Biochemist: The target is a DM2 domain-containing protein from the flowering plant group Pentapetalae, paired with a 78-residue minibinder.

Target sequence: MLPQRMKKGIMDNPKKLATLIDLVNLPSTLREFVGQSQSSRLGCFRRVWSYIKDNNLQDPKNKNIVHCDEKLKSILLGKTQVELEELPMLIKLHFPKNQK

Starting binder: QPYVNSPGPPRALMALDFGMGRLADLDEATEEDLEEYRRRVEEVLSRMSPEYAEVWREIMDMAFAELEEKIIERKARQ

Modelled complex:
Amino acid sequence: MLPQRMKKGIMDNPKKLATLIDLVNLPSTLREFVGQSQSSRLGCFRRVWSYIKDNNLQDPKNKNIVHCDEKLKSILLGKTQVELEELPMLIKLHFPKNQK
Amino acid sequence: QPYVNSPGPPRALMALDFGMGRLADLDEATEEDLEEYRRRVEEVLSRMSPEYAEVWREIMDMAFAELEEKIIERKARQ
């Protein structure tokens, strides 16, 4: 159930609700990573974050750097490493830009 | 043992970890905790490029909204 503050803002801007919580069809590589044909943008980010943490992919000397394994490369433009600050944007690229 | 000794990640990274992992999973967070976590997250975001911070804020706003709802519901049950 959505928080009341979120409901109030969402009632003024339904597109904002859709970008945060709507289930959307995932592209094939992200679908394979997540294990579902649909997920929300937030849900995908949480899955990627958990994967990074569970597999200890952060650089031991600089936690802002993620060393991508083969699975993670497949959804992050093939990058061998990424910075945490760019991670949400790299995930957002999988979602439709034209979505109203 | 997996990763045991970290050379000290930035405080910004810890605040993001709170916002994405620990805050979302914690049932005992208080309003005071939420205010401190918001402050720490905003500090992290201010150090990023504006484009990356904007996308991070979208994610963090949703995580904080979920936590706020949990706090409100928990207080209503007490």

Where do they meet?

Structural biologist: At a mostly helical site, where the target's hydrophobic L42, F45, W49, L84, P88 and M89 lie among charged residues such as R41, R46, K53 and K92. The binder covers it with helices 1 and 3. All the structures and binding outcomes we discuss are computed rather than measured.

Biochemist: Each variant is compared with the best design so far, the parent sequence. In binder helix 3, Y52 rests against target E85, E86 and M89, while E58 forms salt bridges with target R41 and K92. Does combining Y52F and E58Y hurt binding?

Structural biologist: Yes, predicted binding suffers badly, and the binder cannot be placed reliably. Losing the salt bridges is a plausible cause, but the missing tyrosine hydroxyl could also matter.

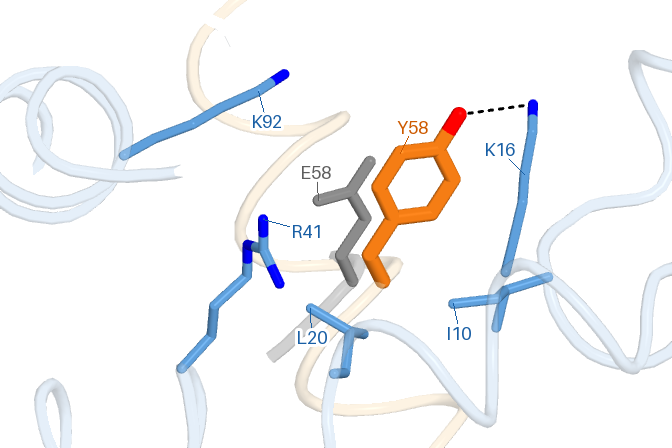
Binder swap E58Y, with the old side chain gray, the new one orange, and target residues including R41 and K92 blue. In every panel, a dashed line is a polar contact in that particular model; the text follows the consensus of the predictions, so the two can differ.

Biochemist: Binder E36, in helix 2, has no stable target contact. Should E36R with Y52E be considered a gain-of-binding variant?

Structural biologist: No, it shows a large predicted loss, with no dependable binding arrangement. Glutamate at binder position 52 may be repelled by target E85 and E86, though the two swaps cannot be separated.

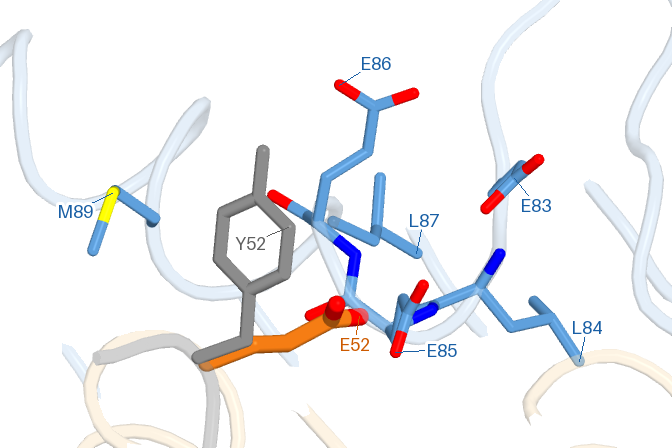
Binder swap Y52E, overlaid on the parent's pose, near target E85, E86 and M89.

Biochemist: Binder F18, in helix 1, also lacks a regular partner on the target. Is F18D likely to gain or lose affinity?

Structural biologist: Likely to lose a great deal, and the modelled placement becomes uncertain. The contacts don't explain why.

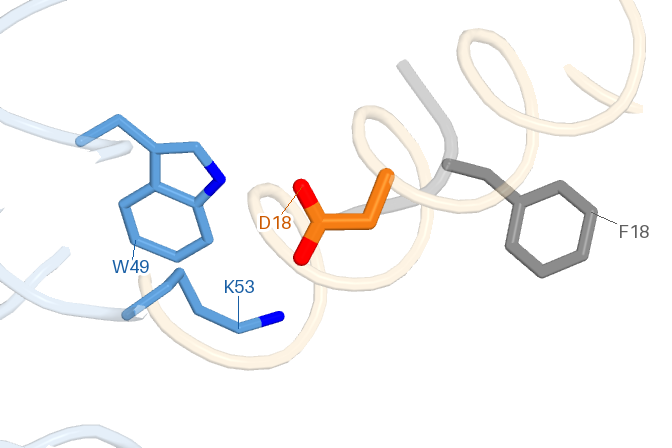
Binder swap F18D, overlaid on the parent's pose, near target W49 and K53.

Biochemist: W56, in binder helix 3, nestles against target F45, L84, E85 and P88, and hydrogen-bonds to the backbone of L84 and E85. Does W56M hurt binding?

Structural biologist: Yes, severely in the prediction, which yields no convincing complex. Methionine is hydrophobic, but probably cannot replace the broad indole ring and its hydrogen-bond donor.

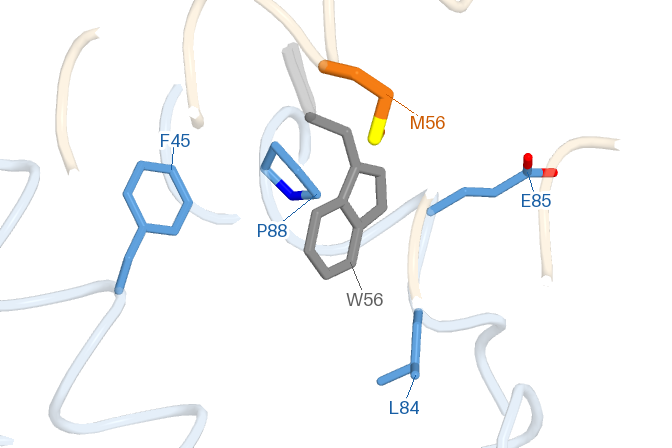
Binder swap W56M beside target F45, L84, E85 and P88.

Biochemist: P7 sits in a binder loop without consistently touching the target. Should P7E count as a gain-of-binding variant?

Structural biologist: Yes, it gains predicted binding and becomes the parent sequence. E7 has no steady partner either, but the binder shifts. Its P10 now meets target L84 and E85, and its R11 replaces L13 against target K63. Binder D17 loses its salt bridge to target K53, and binder M20 leaves target F45. Removing a rigid proline may let helix 1 settle differently.

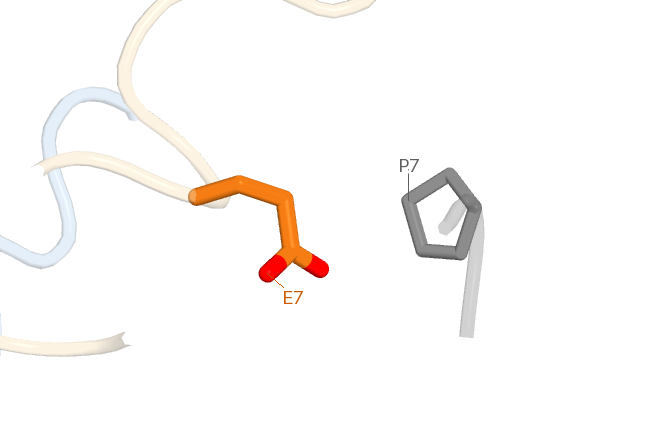
Binder swap P7E, with the old binder overlaid on the new pose and no target residue near enough to draw.

Biochemist: Take that P10, in binder helix 1 against target L84 and E85. Is P10L likely to gain or lose affinity?

Structural biologist: A heavy loss is expected, and no reliable pose emerges. Proline's compact ring may fit this spot, or help define the start of the helix, in a way leucine cannot.

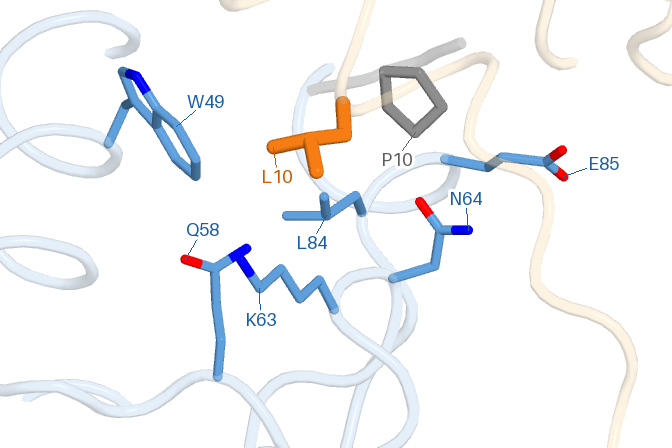
Binder swap P10L among target residues including K63, N64, L84 and E85.

Biochemist: Does P10Y hurt binding when paired with E31D, at a binder helix 2 position with no lasting target contact?

Structural biologist: Yes, it hurts predicted binding. Y10 still lies against target L84 and E85, but the pose moves. Binder M62 reaches target L17, while binder D17 loses a salt bridge to target R46 and binder I72 leaves target M6. This fits a preference for proline, although E31D may contribute.

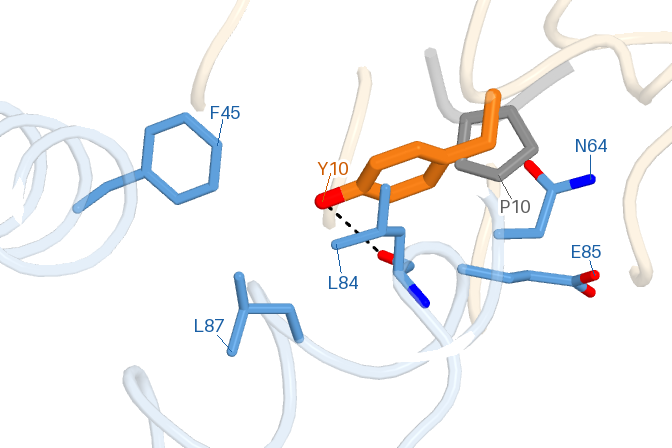
Binder swap P10Y near target F45, N64, L84 and E85.

Biochemist: Neither binder F18 nor D61, in helix 3, holds a steady target contact. Should F18D with D61M be considered a gain-of-binding variant?

Structural biologist: Yes, it gains computed binding, and both swaps enter the parent sequence. The binder shifts, and D18 forms a salt bridge with target K53. Binder R11 picks up target N64, binder I72 leaves target M6, and M61 finds no consistent partner. The bridge is an appealing explanation, but F18D alone does very poorly in the starting design. The difference could come from P7E, D61M or both.

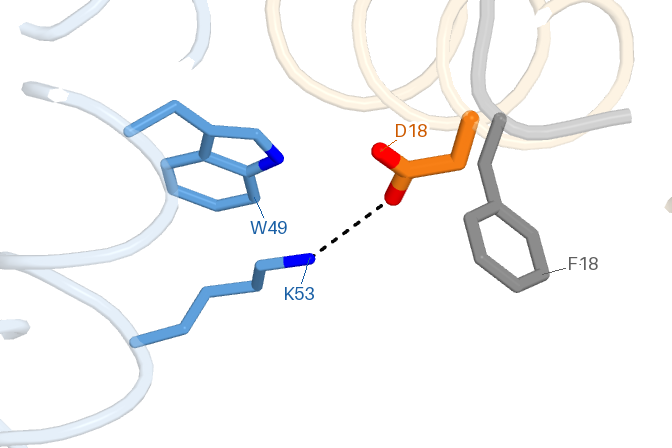
Binder swap F18D beside target W49 and K53.

Biochemist: Binder E7 still has no stable contact. Is restoring proline with E7P likely to gain or lose affinity?

Structural biologist: Likely to lose, by a wide predicted margin. P7 doesn't engage the target, yet the pose shifts again. Binder D17 pairs with target K53 and binder M20 meets target F45 and W49, but binder P10 leaves target L84 and E85, and binder R11 leaves target K63. That supports an indirect effect of proline on how helix 1 sits.

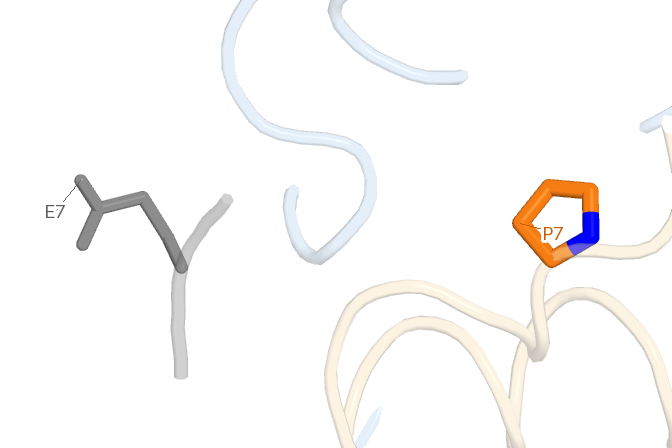
Binder swap E7P, with the old binder overlaid on the new pose and no target residue within drawing range.

Biochemist: D17, in binder helix 1, leans on target R46 and forms a salt bridge with it. Does D17L hurt binding?

Structural biologist: No, it is predicted to help, and it joins the parent sequence. Binder L17 settles against target F45. Binder D18 adds a hydrogen bond to target W49 and binder I59 meets target R41, while binder R11 and M14 lose target L84. Covering an aromatic ring with leucine may be worth more than an exposed charge pair.

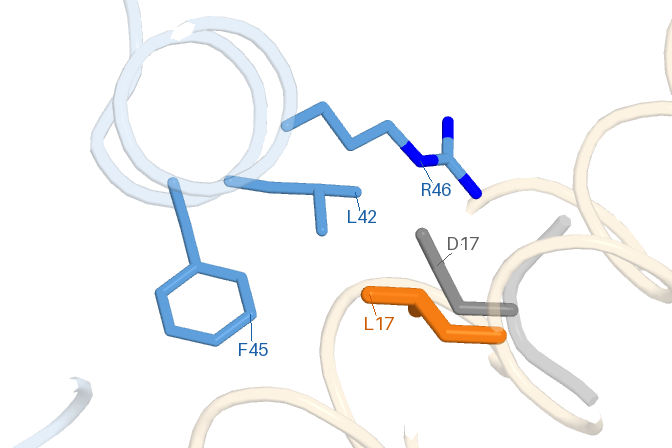
Binder swap D17L beside target L42, F45 and R46.

Biochemist: In this parent sequence, binder E7 has a backbone hydrogen bond to target N64. Is E7Q a gain-of-binding variant?

Structural biologist: No, predicted binding is neutral, so E7 stays. Q7 only grazes target N64. Avoiding proline here seems to matter more than carrying a negative charge.

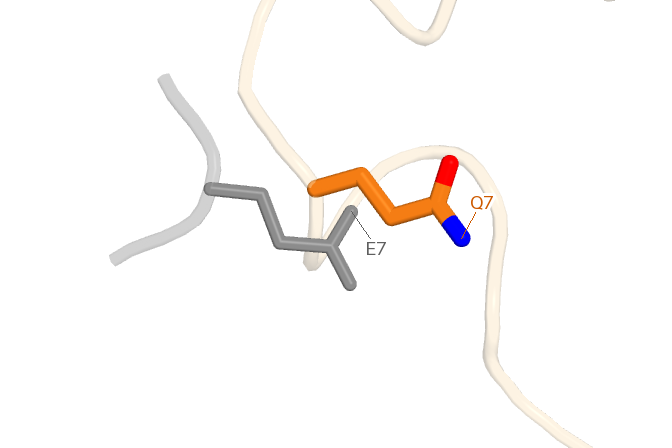
Binder swap E7Q, with no target residue close enough to show.

Biochemist: E66, in binder helix 3, forms a salt bridge with target R46. Is E66N likely to gain or lose affinity?

Structural biologist: Likely neither; modelled affinity holds, and the parent sequence stands. N66 gives up the bridge and just brushes target I21 and L42. That charge pair probably adds little, perhaps because water competes for both partners.

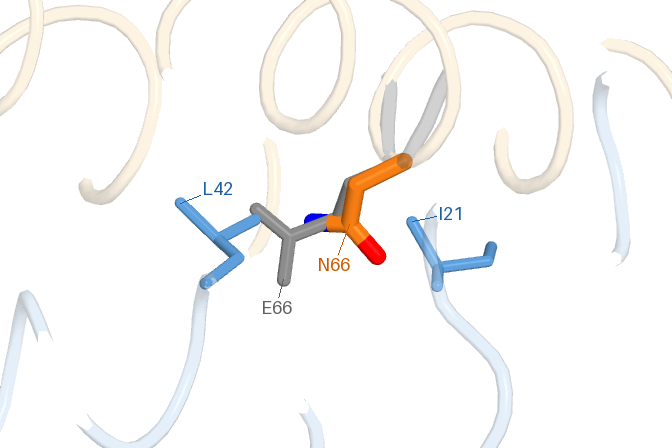
Binder swap E66N near target I21 and L42, with the old binder overlaid on the new pose.

Biochemist: Binder Y52 still lies across target E85, E86 and M89. Does Y52M hurt binding?

Structural biologist: No, predicted binding is essentially unchanged, and Y52 is kept. M52 retains target E85 and M89 but not E86, and binder E58 stops packing against target R41. A long nonpolar side chain appears sufficient here, without a ring or hydroxyl.

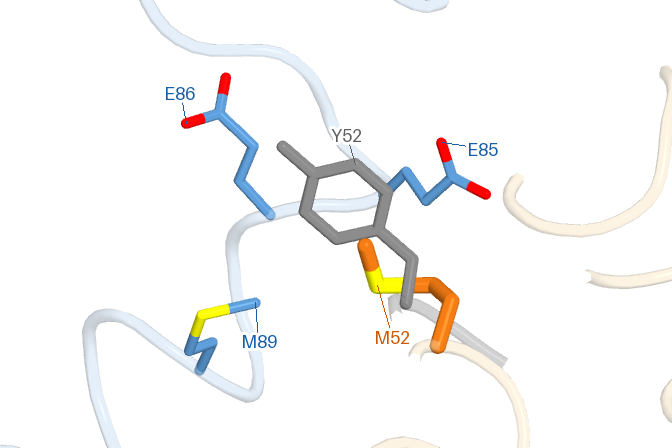
Binder swap Y52M beside target E85, E86 and M89.

Biochemist: M62, in binder helix 3, sits against target R41 and L42. Should M62V be considered a gain-of-binding variant?

Structural biologist: No, it loses predicted binding. V62 touches target L20, I21 and L42 but no longer R41, and binder L17 also reaches target L42. Valine is shorter and branches near the backbone, which helices tend to dislike, so the new contacts may not repay the cost.

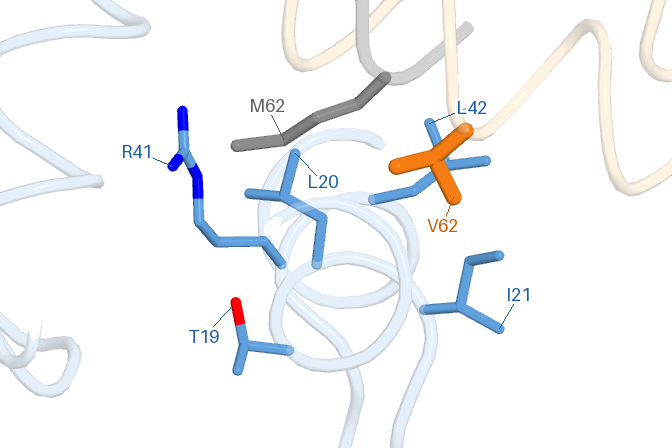
Binder swap M62V among target L20, I21, R41 and L42.

Biochemist: Binder W56 now contacts target F45 and P88 and hydrogen-bonds to the backbone of target E85. Binder A65, also in helix 3, has no regular partner. Is W56R with A65L likely to gain or lose affinity?

Structural biologist: The prediction is a steep loss, with no trustworthy placement. Arginine would put a charge against a hydrophobic patch. That reading agrees with W56M, though a contribution from A65L cannot be excluded.

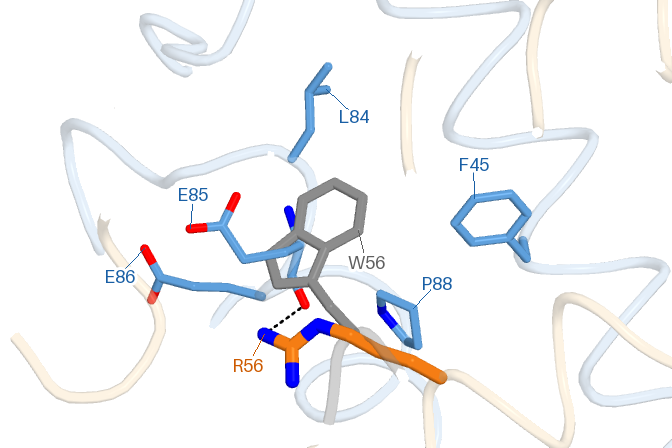
Binder swap W56R near target F45, L84, E85 and P88.

Biochemist: E69, in binder helix 3, only skims target I21. Does E69A hurt binding?

Structural biologist: No, computed binding stays about level, and the swap isn't carried forward. A69 contacts the target's L17, but this position seems peripheral.

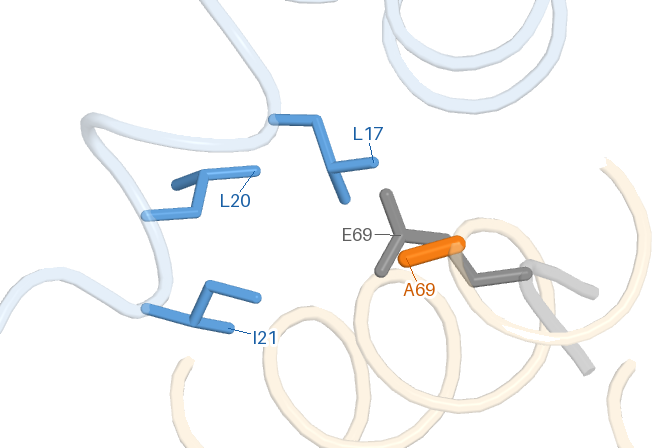
Binder swap E69A near target L17, L20 and I21.

Biochemist: In binder helix 3, V55 rests on target P88 and M89, and M62 on target R41 and L42. Does V55I with M62V make a gain-of-binding variant?

Structural biologist: No, it is expected to lose binding. I55 keeps the same partners, V62 again meets target L20, I21 and L42, and binder E58 gains contact with target L20 and a salt bridge to target K16. Since M62V also loses alone, it is the likelier cause, and V55I doesn't rescue it.

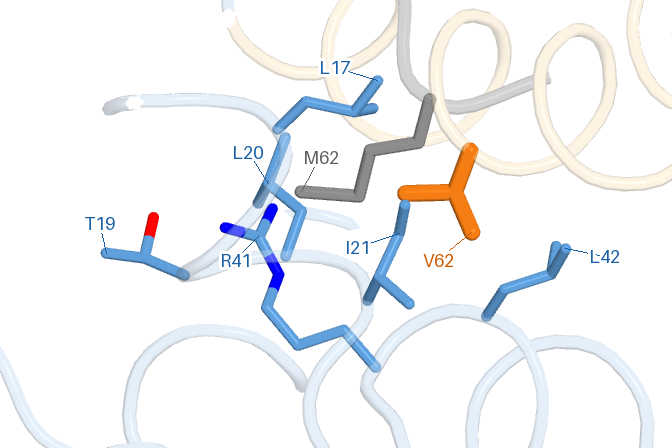
Binder swap M62V with nearby target residues including L20, I21, R41 and L42.

Biochemist: Which design comes out best overall?

Structural biologist: The one carrying P7E, D17L, F18D and D61M. It is predicted to bind far better than the start, with a confidently modelled interface.

Its sequence: QPYVNSEGPPRALMALLDGMGRLADLDEATEEDLEEYRRRVEEVLSRMSPEYAEVWREIMMMAFAELEEKIIERKARQ

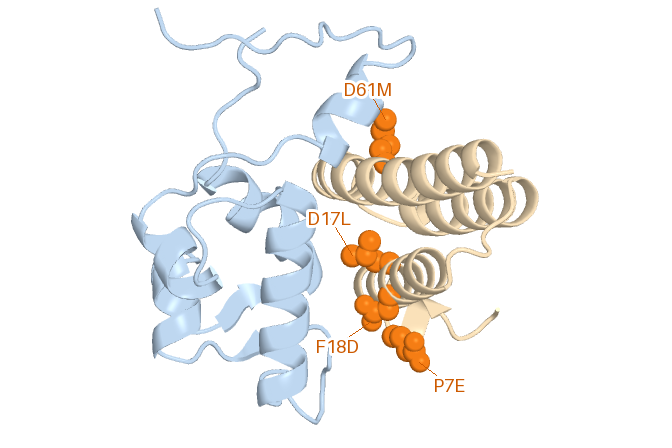
The whole final complex, with the target pale blue, the binder pale orange, and side chains that differ from the start as orange spheres.

Biochemist: So what does this target want from a binder?

Structural biologist: The predictions favor a hydrophobic core built around binder W56, whose ring covers target F45 and P88 while hydrogen-bonding to the target backbone. They favor leucine at binder position 17, joining binder M14 and I59 around target F45, and methionine over valine at 62. Binder position 52 takes tyrosine or methionine against target M89.

Around that core, they favor proline at binder position 10, and glutamate or glutamine at 7. Binder D18 pairs with target K53 and binder E58 with target R41 and K92, although neither benefit is isolated and D18 depends on its background. The charges at binder positions 66 and 69 each look dispensable.

They argue against proline at binder position 7, bulky residues at 10, valine at 62 and replacing W56. More tentatively, they disfavor an acid at 52, where it would face target E85 and E86.